Researcher: The target is a bacterial pyridoxamine 5'-phosphate oxidase N-terminal domain-containing protein.

Target sequence: MKPDPIRETTDEARALARQLLDEARHASLGTLDPQTGVPLVTRIALQTDADGAPLALLSGLAAHSRALAADPRAGLLIAAEPARGDAMTHARLSILGRAVPAAPHEERRARWLARDPKAKVYLDLPDFRFWRIEPISGLLNAGFGQAFRLQPADMLKPPAK

Starting minibinder: MSAKDRENDRRVAIIIANLKKMKKKVLKEIEEPGGFTKEEKEEFALEKFDDMLPAYSNVLAELSAARLERIEAAKRELAKEVRNA

Backbone model:
């Protein structure tokens, strides 16, 4: 296999992956439809937990919430959000992970509302729940044929000093 | 009635119940000193409902036109109730 294998992580690739996560406001979420086993892909609101892990705010009425309750395996695609251009050349991060319910403690609430104040009108409604997506692995496509395999530590923030 | 139809009717009922909860919050906010005209009350209520509904976009996309109209009609009726409170 001579051309372009998936590369080992570099400091630059880690920085780009963490930047994509930190700047993200939306993502594509892959879940497993419990009736068919076929992947369901939906666009969702996405931010990060304090340690940099992906954090979603989902209504329990949506099909992807039922899917995660039945099978917590989740995929995320996080792409740079340019206004125009060829999406296939833009940096993007694919994450394989497992979704767990996340308690709506004040730090999570405050962090979410600081970045999306409109969430105040629905965040406390009884059908809305935070889901933390714990990374298992990632694939960063930095664009222009550069792809990097990432471990969870490459996407999470180091602890505060 | 199919299991899907029962699920969707339940989804509509919950969204409408949450609009009613939002109406109560809106009424509290407009009772503060500062004065709203009737038209301003209705517009403020509609704005708050419109801030809430996009959070349900994945659910709304699965609903029939008739079910979407039930939600929209409830939104408008609740805004009129705020106007006339």
């Amino acid at each position: 296999m001579k051309p372009d294998p998936i590369r080992e992580t570099t400091d630059e690739a880690r920085a780009l992956a963490r930047q994509l996560l930190d700047e993200a406001r939306h993502a594509s979420l892959g879940t497993l439809d419990p009736q068919t086993g076929v992947p369901l892909v939906t666009r969702i609101a996405l931010q990060t937990d304090a340690d940099g892990a992906p954090l979603a705010l989902l209504s329990g009425l949506a099909a992807h919430s039922r899917a995660l309750a039945a099978d917590p395996r989740a995929g995320l695609l996080i792409a740079a959000e340019p206004a125009r251009g060829d999406a296939m050349t833009h940096a993007r991060l694919s994450i394989l992970g497992r979704a767990v319910p996340a308690a709506p403690h004040e730090e999570r609430r405050a962090r979410w509302l600081a970045r999306d104040p409109k969430a105040k009108v629905y965040l406390d409604l009884p059908d809305f729940r935070f889901w933390r997506i714990e990374p298992i692995s990632g694939l960063l496509n930095a664009g222009f044929g550069q792809a990097f395999r990432l471990q969870p530590a490459d996407m999470l923030k180091p602890p505060a000093k | 009635m199919s299991a899907k139809d029962r699920e969707n009717d339940r989804r509509v009922a919950i969204i409408i119940a949450n609009l009613k909860k939002m109406k109560k919050k809106v009424l509290k906010e407009i009772e503060e000193p500062g004065g709203f005209t009737k038209e301003e009350k209705e517009e403020f209520a509609l704005e708050k409902f419109d801030d809430m509904l996009p959070a349900y976009s994945n659910v709304l996309a699965e609903l029939s036109a008739a079910r979407l109209e039930r939600i929209e009609a409830a939104k408008r009726e609740l805004a009129k109730e705020v106007r006339n409170a």

Modeller: Every structure and effect here rests on a model's prediction of the interface, not on measurement.

Researcher: In the binder's second helix, Y56 lies against target S59, L61, D127 and F128 and hydrogen-bonds to D127. What does Y to H at position 56 do?

Modeller: Predicted affinity decreases. Histidine keeps the hydrogen bond and the F128 contact but loses the other packing, and binder I15 leaves target L61. The smaller ring probably underfills the site.

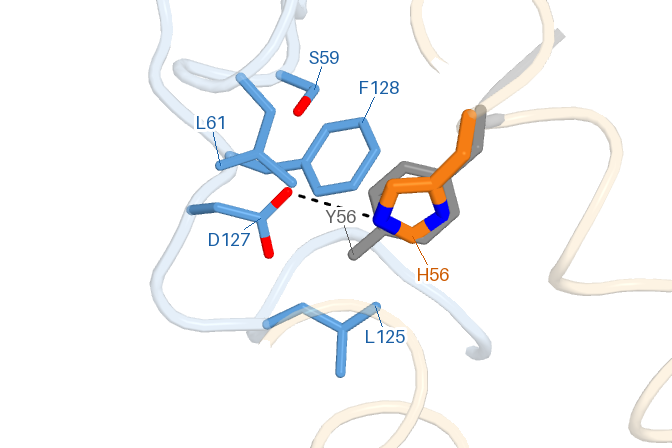
Y to H at position 56, with the old side chain gray, the new one orange, and target S59, L61, L125, D127 and F128 blue. Dashes in these pictures mark polar contacts in a single prediction; the text follows the consensus of the predictions, so the two can differ.

Researcher: I15, in the first helix, touches target L61. What about I to K at position 15?

Modeller: Predicted binding is greatly reduced, and the model cannot place the binder reliably. A charge likely sits poorly against that leucine.

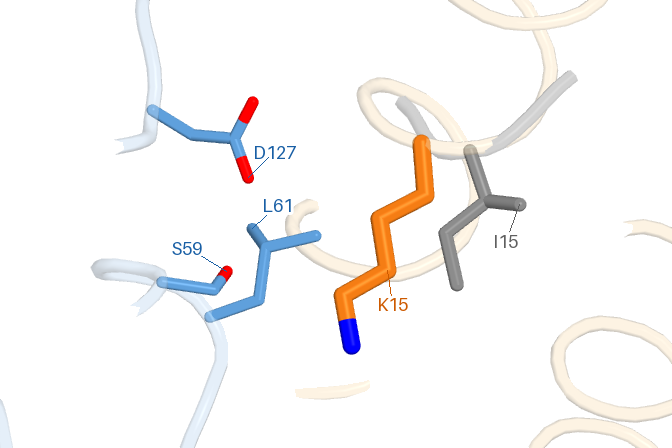
I to K at position 15, overlaid on the earlier pose near target S59, L61 and D127.

Researcher: Binder D51 forms a salt bridge with target K118. How does D to I at position 51 fare?

Modeller: Predicted affinity increases sharply, and this becomes the working design. Isoleucine nestles against target K118, V121 and Y122. Covering this largely nonpolar patch seems worth more than the salt bridge.

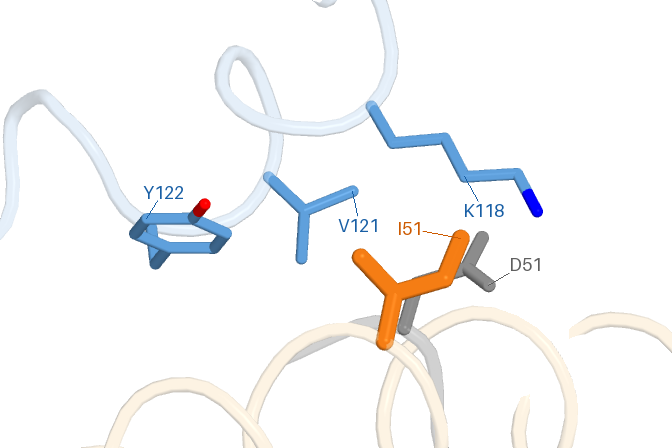
D to I at position 51, beside target K118, V121 and Y122.

Researcher: Take K to L at position 21, M to L at 22 and M to W at 52. K21 grazes target P126, both methionines touch V121, and M52 also meets L125.

Modeller: That design is predicted to bind far more weakly. L21 reaches target L125 and P126, L22 keeps V121, and W52 adds Y122, which binder I51 loses. Tryptophan may crowd its neighbour, though the edits aren't separated.

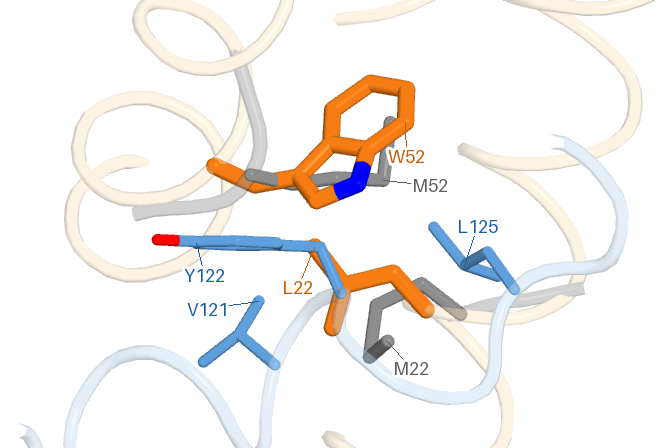
M to W at position 52 and M to L at 22, with target V121, Y122 and L125.

Researcher: And K to W at position 48, A to I at 55 and V to L at 59? On the target, K48 skims V121, A55 meets Y122 and F128, and V59 covers L61 and A62.

Modeller: Together they are predicted to diminish binding greatly. W48 finds no stable partner, I55 adds target S59, and L59 loses A62. The binder shifts, and its R11 and I15 lose their hold on target L61. Extra bulk may prevent the original seating.

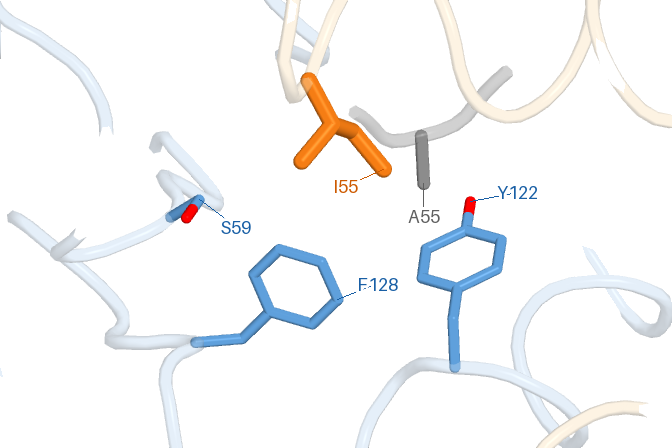
A to I at position 55, with target S59, Y122 and F128.

Researcher: What about M to V at position 22, I to M at 51 and Y to V at 56? M22 touches target V121, I51 the patch around it, and Y56 the site between L61 and F128.

Modeller: Predicted affinity decreases steeply. V22 keeps its contact, but M51 loses target Y122 and V56 retains only F128. Removing the tyrosine plausibly contributes, given the histidine result.

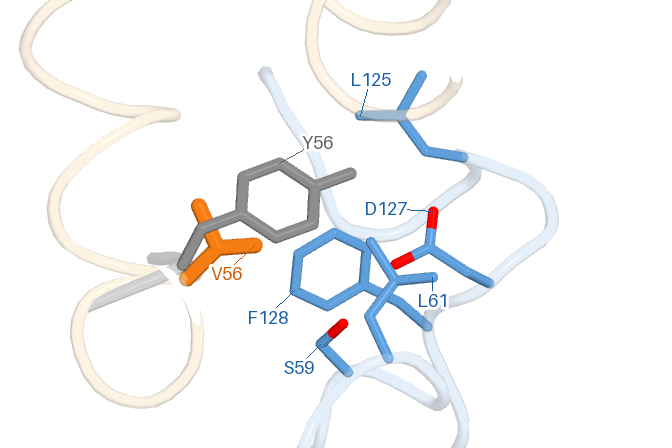
Y to V at position 56, with target S59, L61, D127 and F128.

Researcher: Consider R to E at position 11, N to I at 18 and A to M at 55. R11 hydrogen-bonds to the target's L61 backbone, N18 bonds to D127 and touches L125, and A55 faces Y122 and F128.

Modeller: By the model, this design is far less likely to bind, and its placement is uncertain. Removing two hydrogen-bond donors or crowding position 55 could each be responsible.

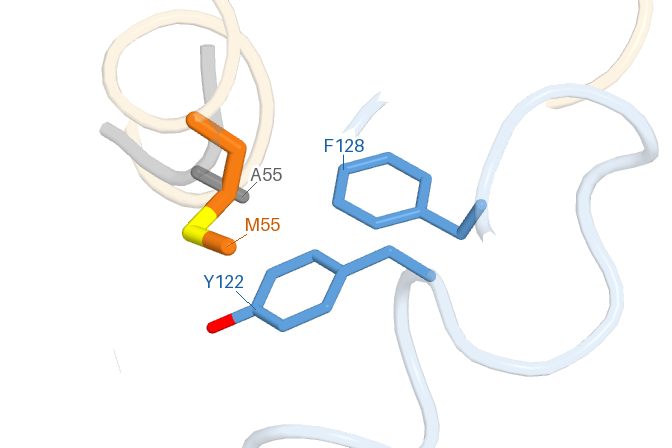
A to M at position 55, beside target Y122 and F128.

Researcher: What happens with Y to R at position 56, replacing the ring against target L61, D127 and F128?

Modeller: Predicted binding is severely reduced, with no dependable arrangement. Arginine could in principle pair with D127, but apparently cannot stand in for the ring.

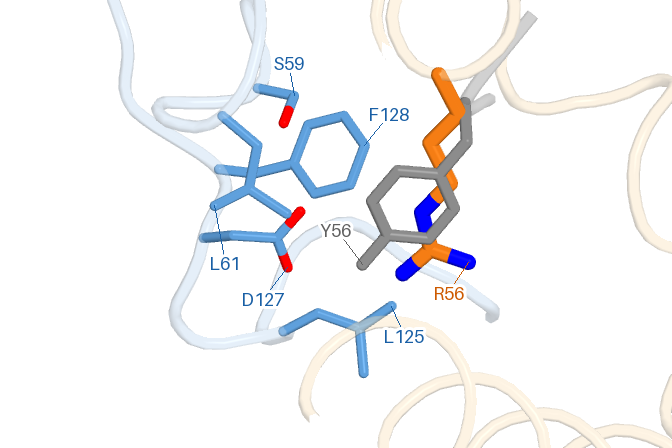
Y to R at position 56, among target S59, L61, D127 and F128.

Researcher: How about K to L at position 21, E to G at 40 and M to I at 52? K21 only brushes target P126, E40 has no lasting contact, and M52 touches V121 and L125.

Modeller: Predicted binding is improved, and all three edits join the working design. L21 rests on target P126, I52 keeps both contacts, and binder K48 settles against V121. Better nonpolar packing is plausible, but no single edit can be credited.

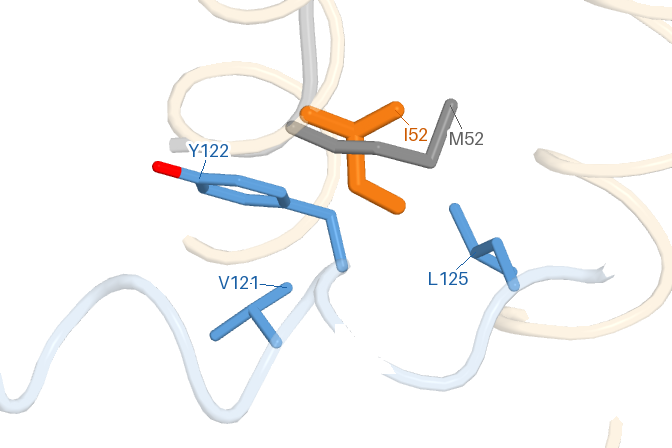
M to I at position 52, with target V121, Y122 and L125.

Researcher: Binder M22 still touches target V121. What does M to L at position 22 do alone?

Modeller: The design is predicted to bind more weakly. Leucine touches V121, but binder K48 and I52 no longer do. Flexible methionine may let them share that valine more easily.

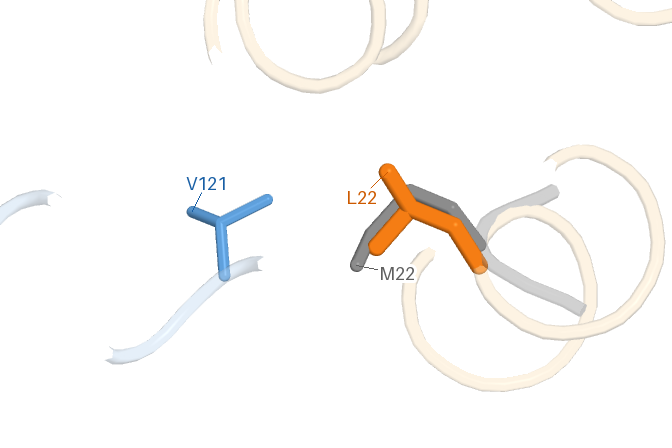
M to L at position 22, next to target V121.

Researcher: Take N to K at position 18, L to F at 21 and I to V at 51. On the target, N18 contacts L125 and D127, L21 meets P126, and I51 covers K118, V121 and Y122.

Modeller: Predicted affinity decreases greatly. K18 keeps target L125 and forms a salt bridge with D127, F21 moves to L125, and V51 keeps the same partners. These contacts don't explain so large a drop.

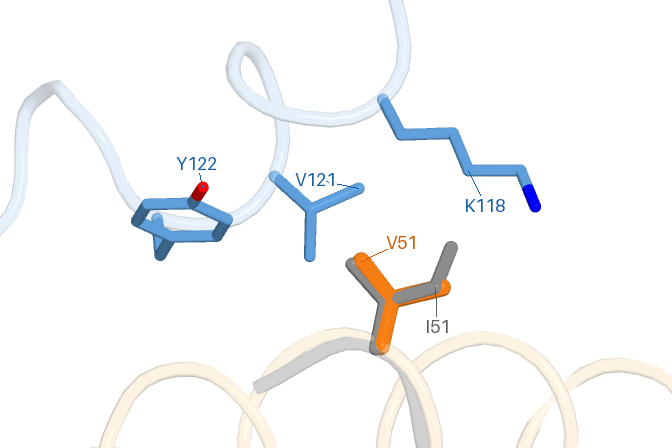
I to V at position 51, with target K118, V121 and Y122.

Researcher: And I to H at position 15, L to R at 21 and E to I at 62? The old residues touch target L61, P126 and, faintly, A63, respectively.

Modeller: The combination is predicted to diminish binding sharply, leaving no trustworthy pose. Polar replacements at two nonpolar contacts are a likely cause.

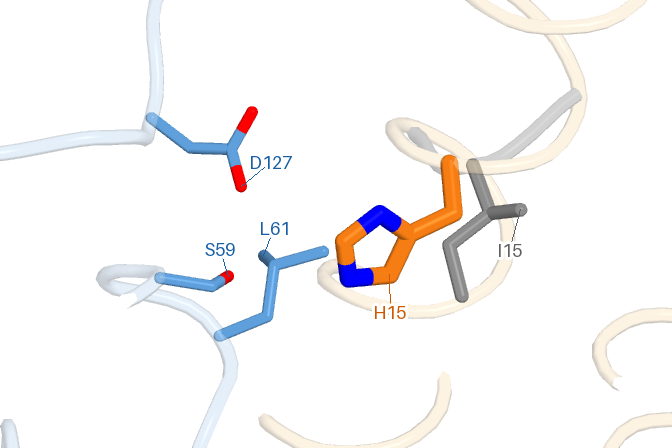
I to H at position 15, overlaid on the earlier pose near target S59, L61 and D127.

Researcher: What about Y to N at position 56, where tyrosine spans target S59, L61, D127 and F128?

Modeller: That design is much less likely to bind, by the model. Asparagine makes only a hydrogen bond to S59, and binder N58 loses target H64. A small polar group seems unable to replace the ring's packing.

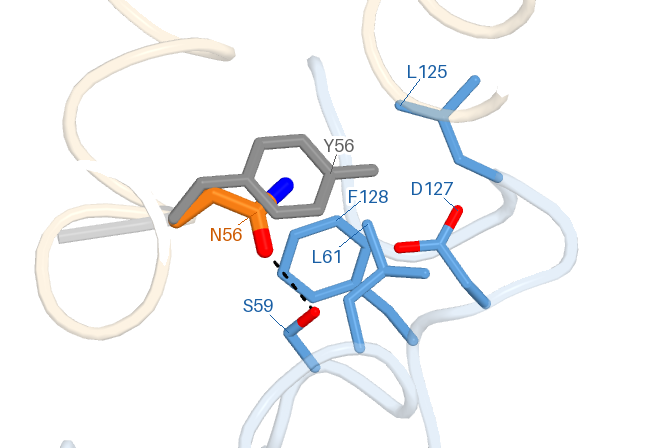
Y to N at position 56, with target S59, L61, D127 and F128.

Researcher: And Y to M at position 56, against those same target residues?

Modeller: Predicted binding is greatly reduced, and no convincing complex emerges. Nonpolar character alone appears insufficient here.

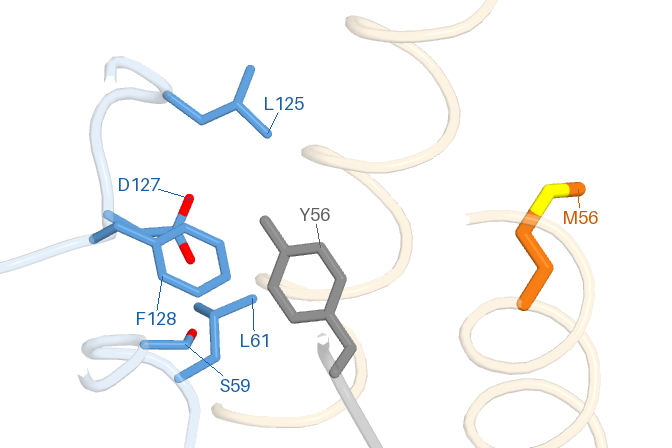
Y to M at position 56, overlaid on the earlier pose near target L61, D127 and F128.

Researcher: Binder I51 sits against target K118, V121 and Y122. What follows from I to E at position 51?

Modeller: Predicted affinity decreases sharply. Glutamate keeps only V121, with no salt bridge to K118. Binder K48 also loses target V121, and I52 loses L125. As with aspartate, an acid seems ill suited to this patch.

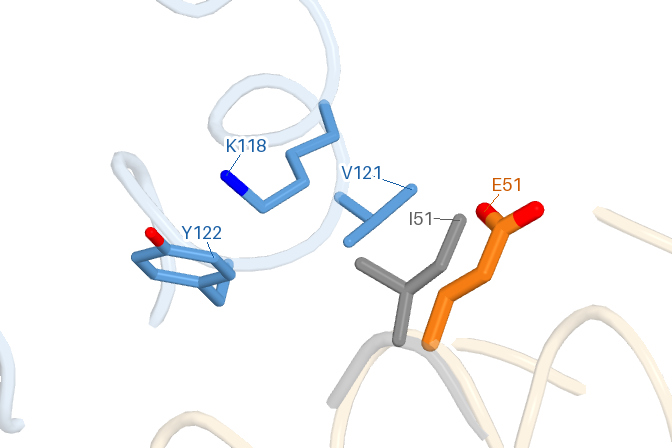
I to E at position 51, with target K118, V121 and Y122.

Researcher: Consider E to F at position 7, I to L at 14 and I to V at 15. E7 forms a salt bridge with target R66, and both isoleucines touch L61.

Modeller: This design is predicted to bind much more weakly. F7 leans on R66 and L14 keeps L61, but V15 hardly reaches it. Thinner coverage of that target leucine may contribute.

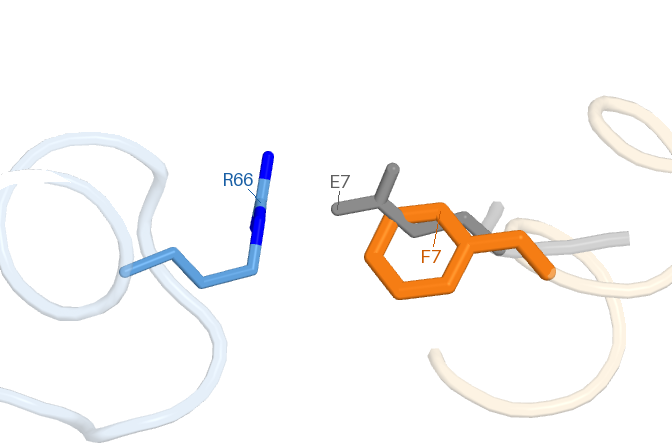
E to F at position 7, beside target R66.

Researcher: What about E to K at position 7, reversing the charge paired with target R66?

Modeller: Predicted binding is essentially unchanged, so the working design keeps E7. Lysine makes no persistent target contact, suggesting that the salt bridge adds little.

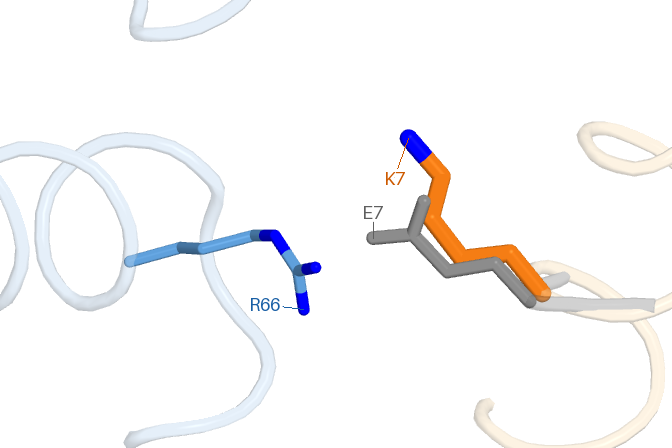
E to K at position 7, beside target R66.

Researcher: Which design comes out best overall?

Modeller: The one carrying D to I at position 51, K to L at 21, E to G at 40 and M to I at 52. It has a confidently modelled interface and is predicted to bind far more tightly than the start.

Its sequence: MSAKDRENDRRVAIIIANLKLMKKKVLKEIEEPGGFTKEGKEEFALEKFDIILPAYSNVLAELSAARLERIEAAKRELAKEVRNA

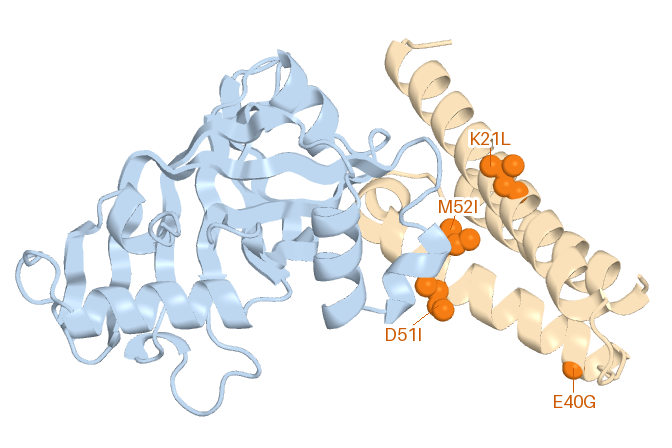
The final complex, with the target pale blue, the binder pale orange, and side chains that differ from the start as orange spheres.

Researcher: What does this target want from a binder?

Modeller: The predictions favor close nonpolar packing from both helices. Isoleucine at binder position 51 suits target K118, V121 and Y122 far better than either acid. Nearby, M22 is preferred to leucine, while L21 and I52 have support only as part of a combined change. Y56 supplies an aromatic ring and a hydrogen bond to target D127, and outperforms every replacement tried. Binder I14, I15 and V59 cover target L61, while binder R11, N18 and N58 add hydrogen bonds.

The predictions argue against lysine at 15, acids at 51 and replacing Y56. Less certainly, since the evidence comes from combined edits, they discourage extra bulk at 52, 55 and 59. The charge at position 7 appears to matter little.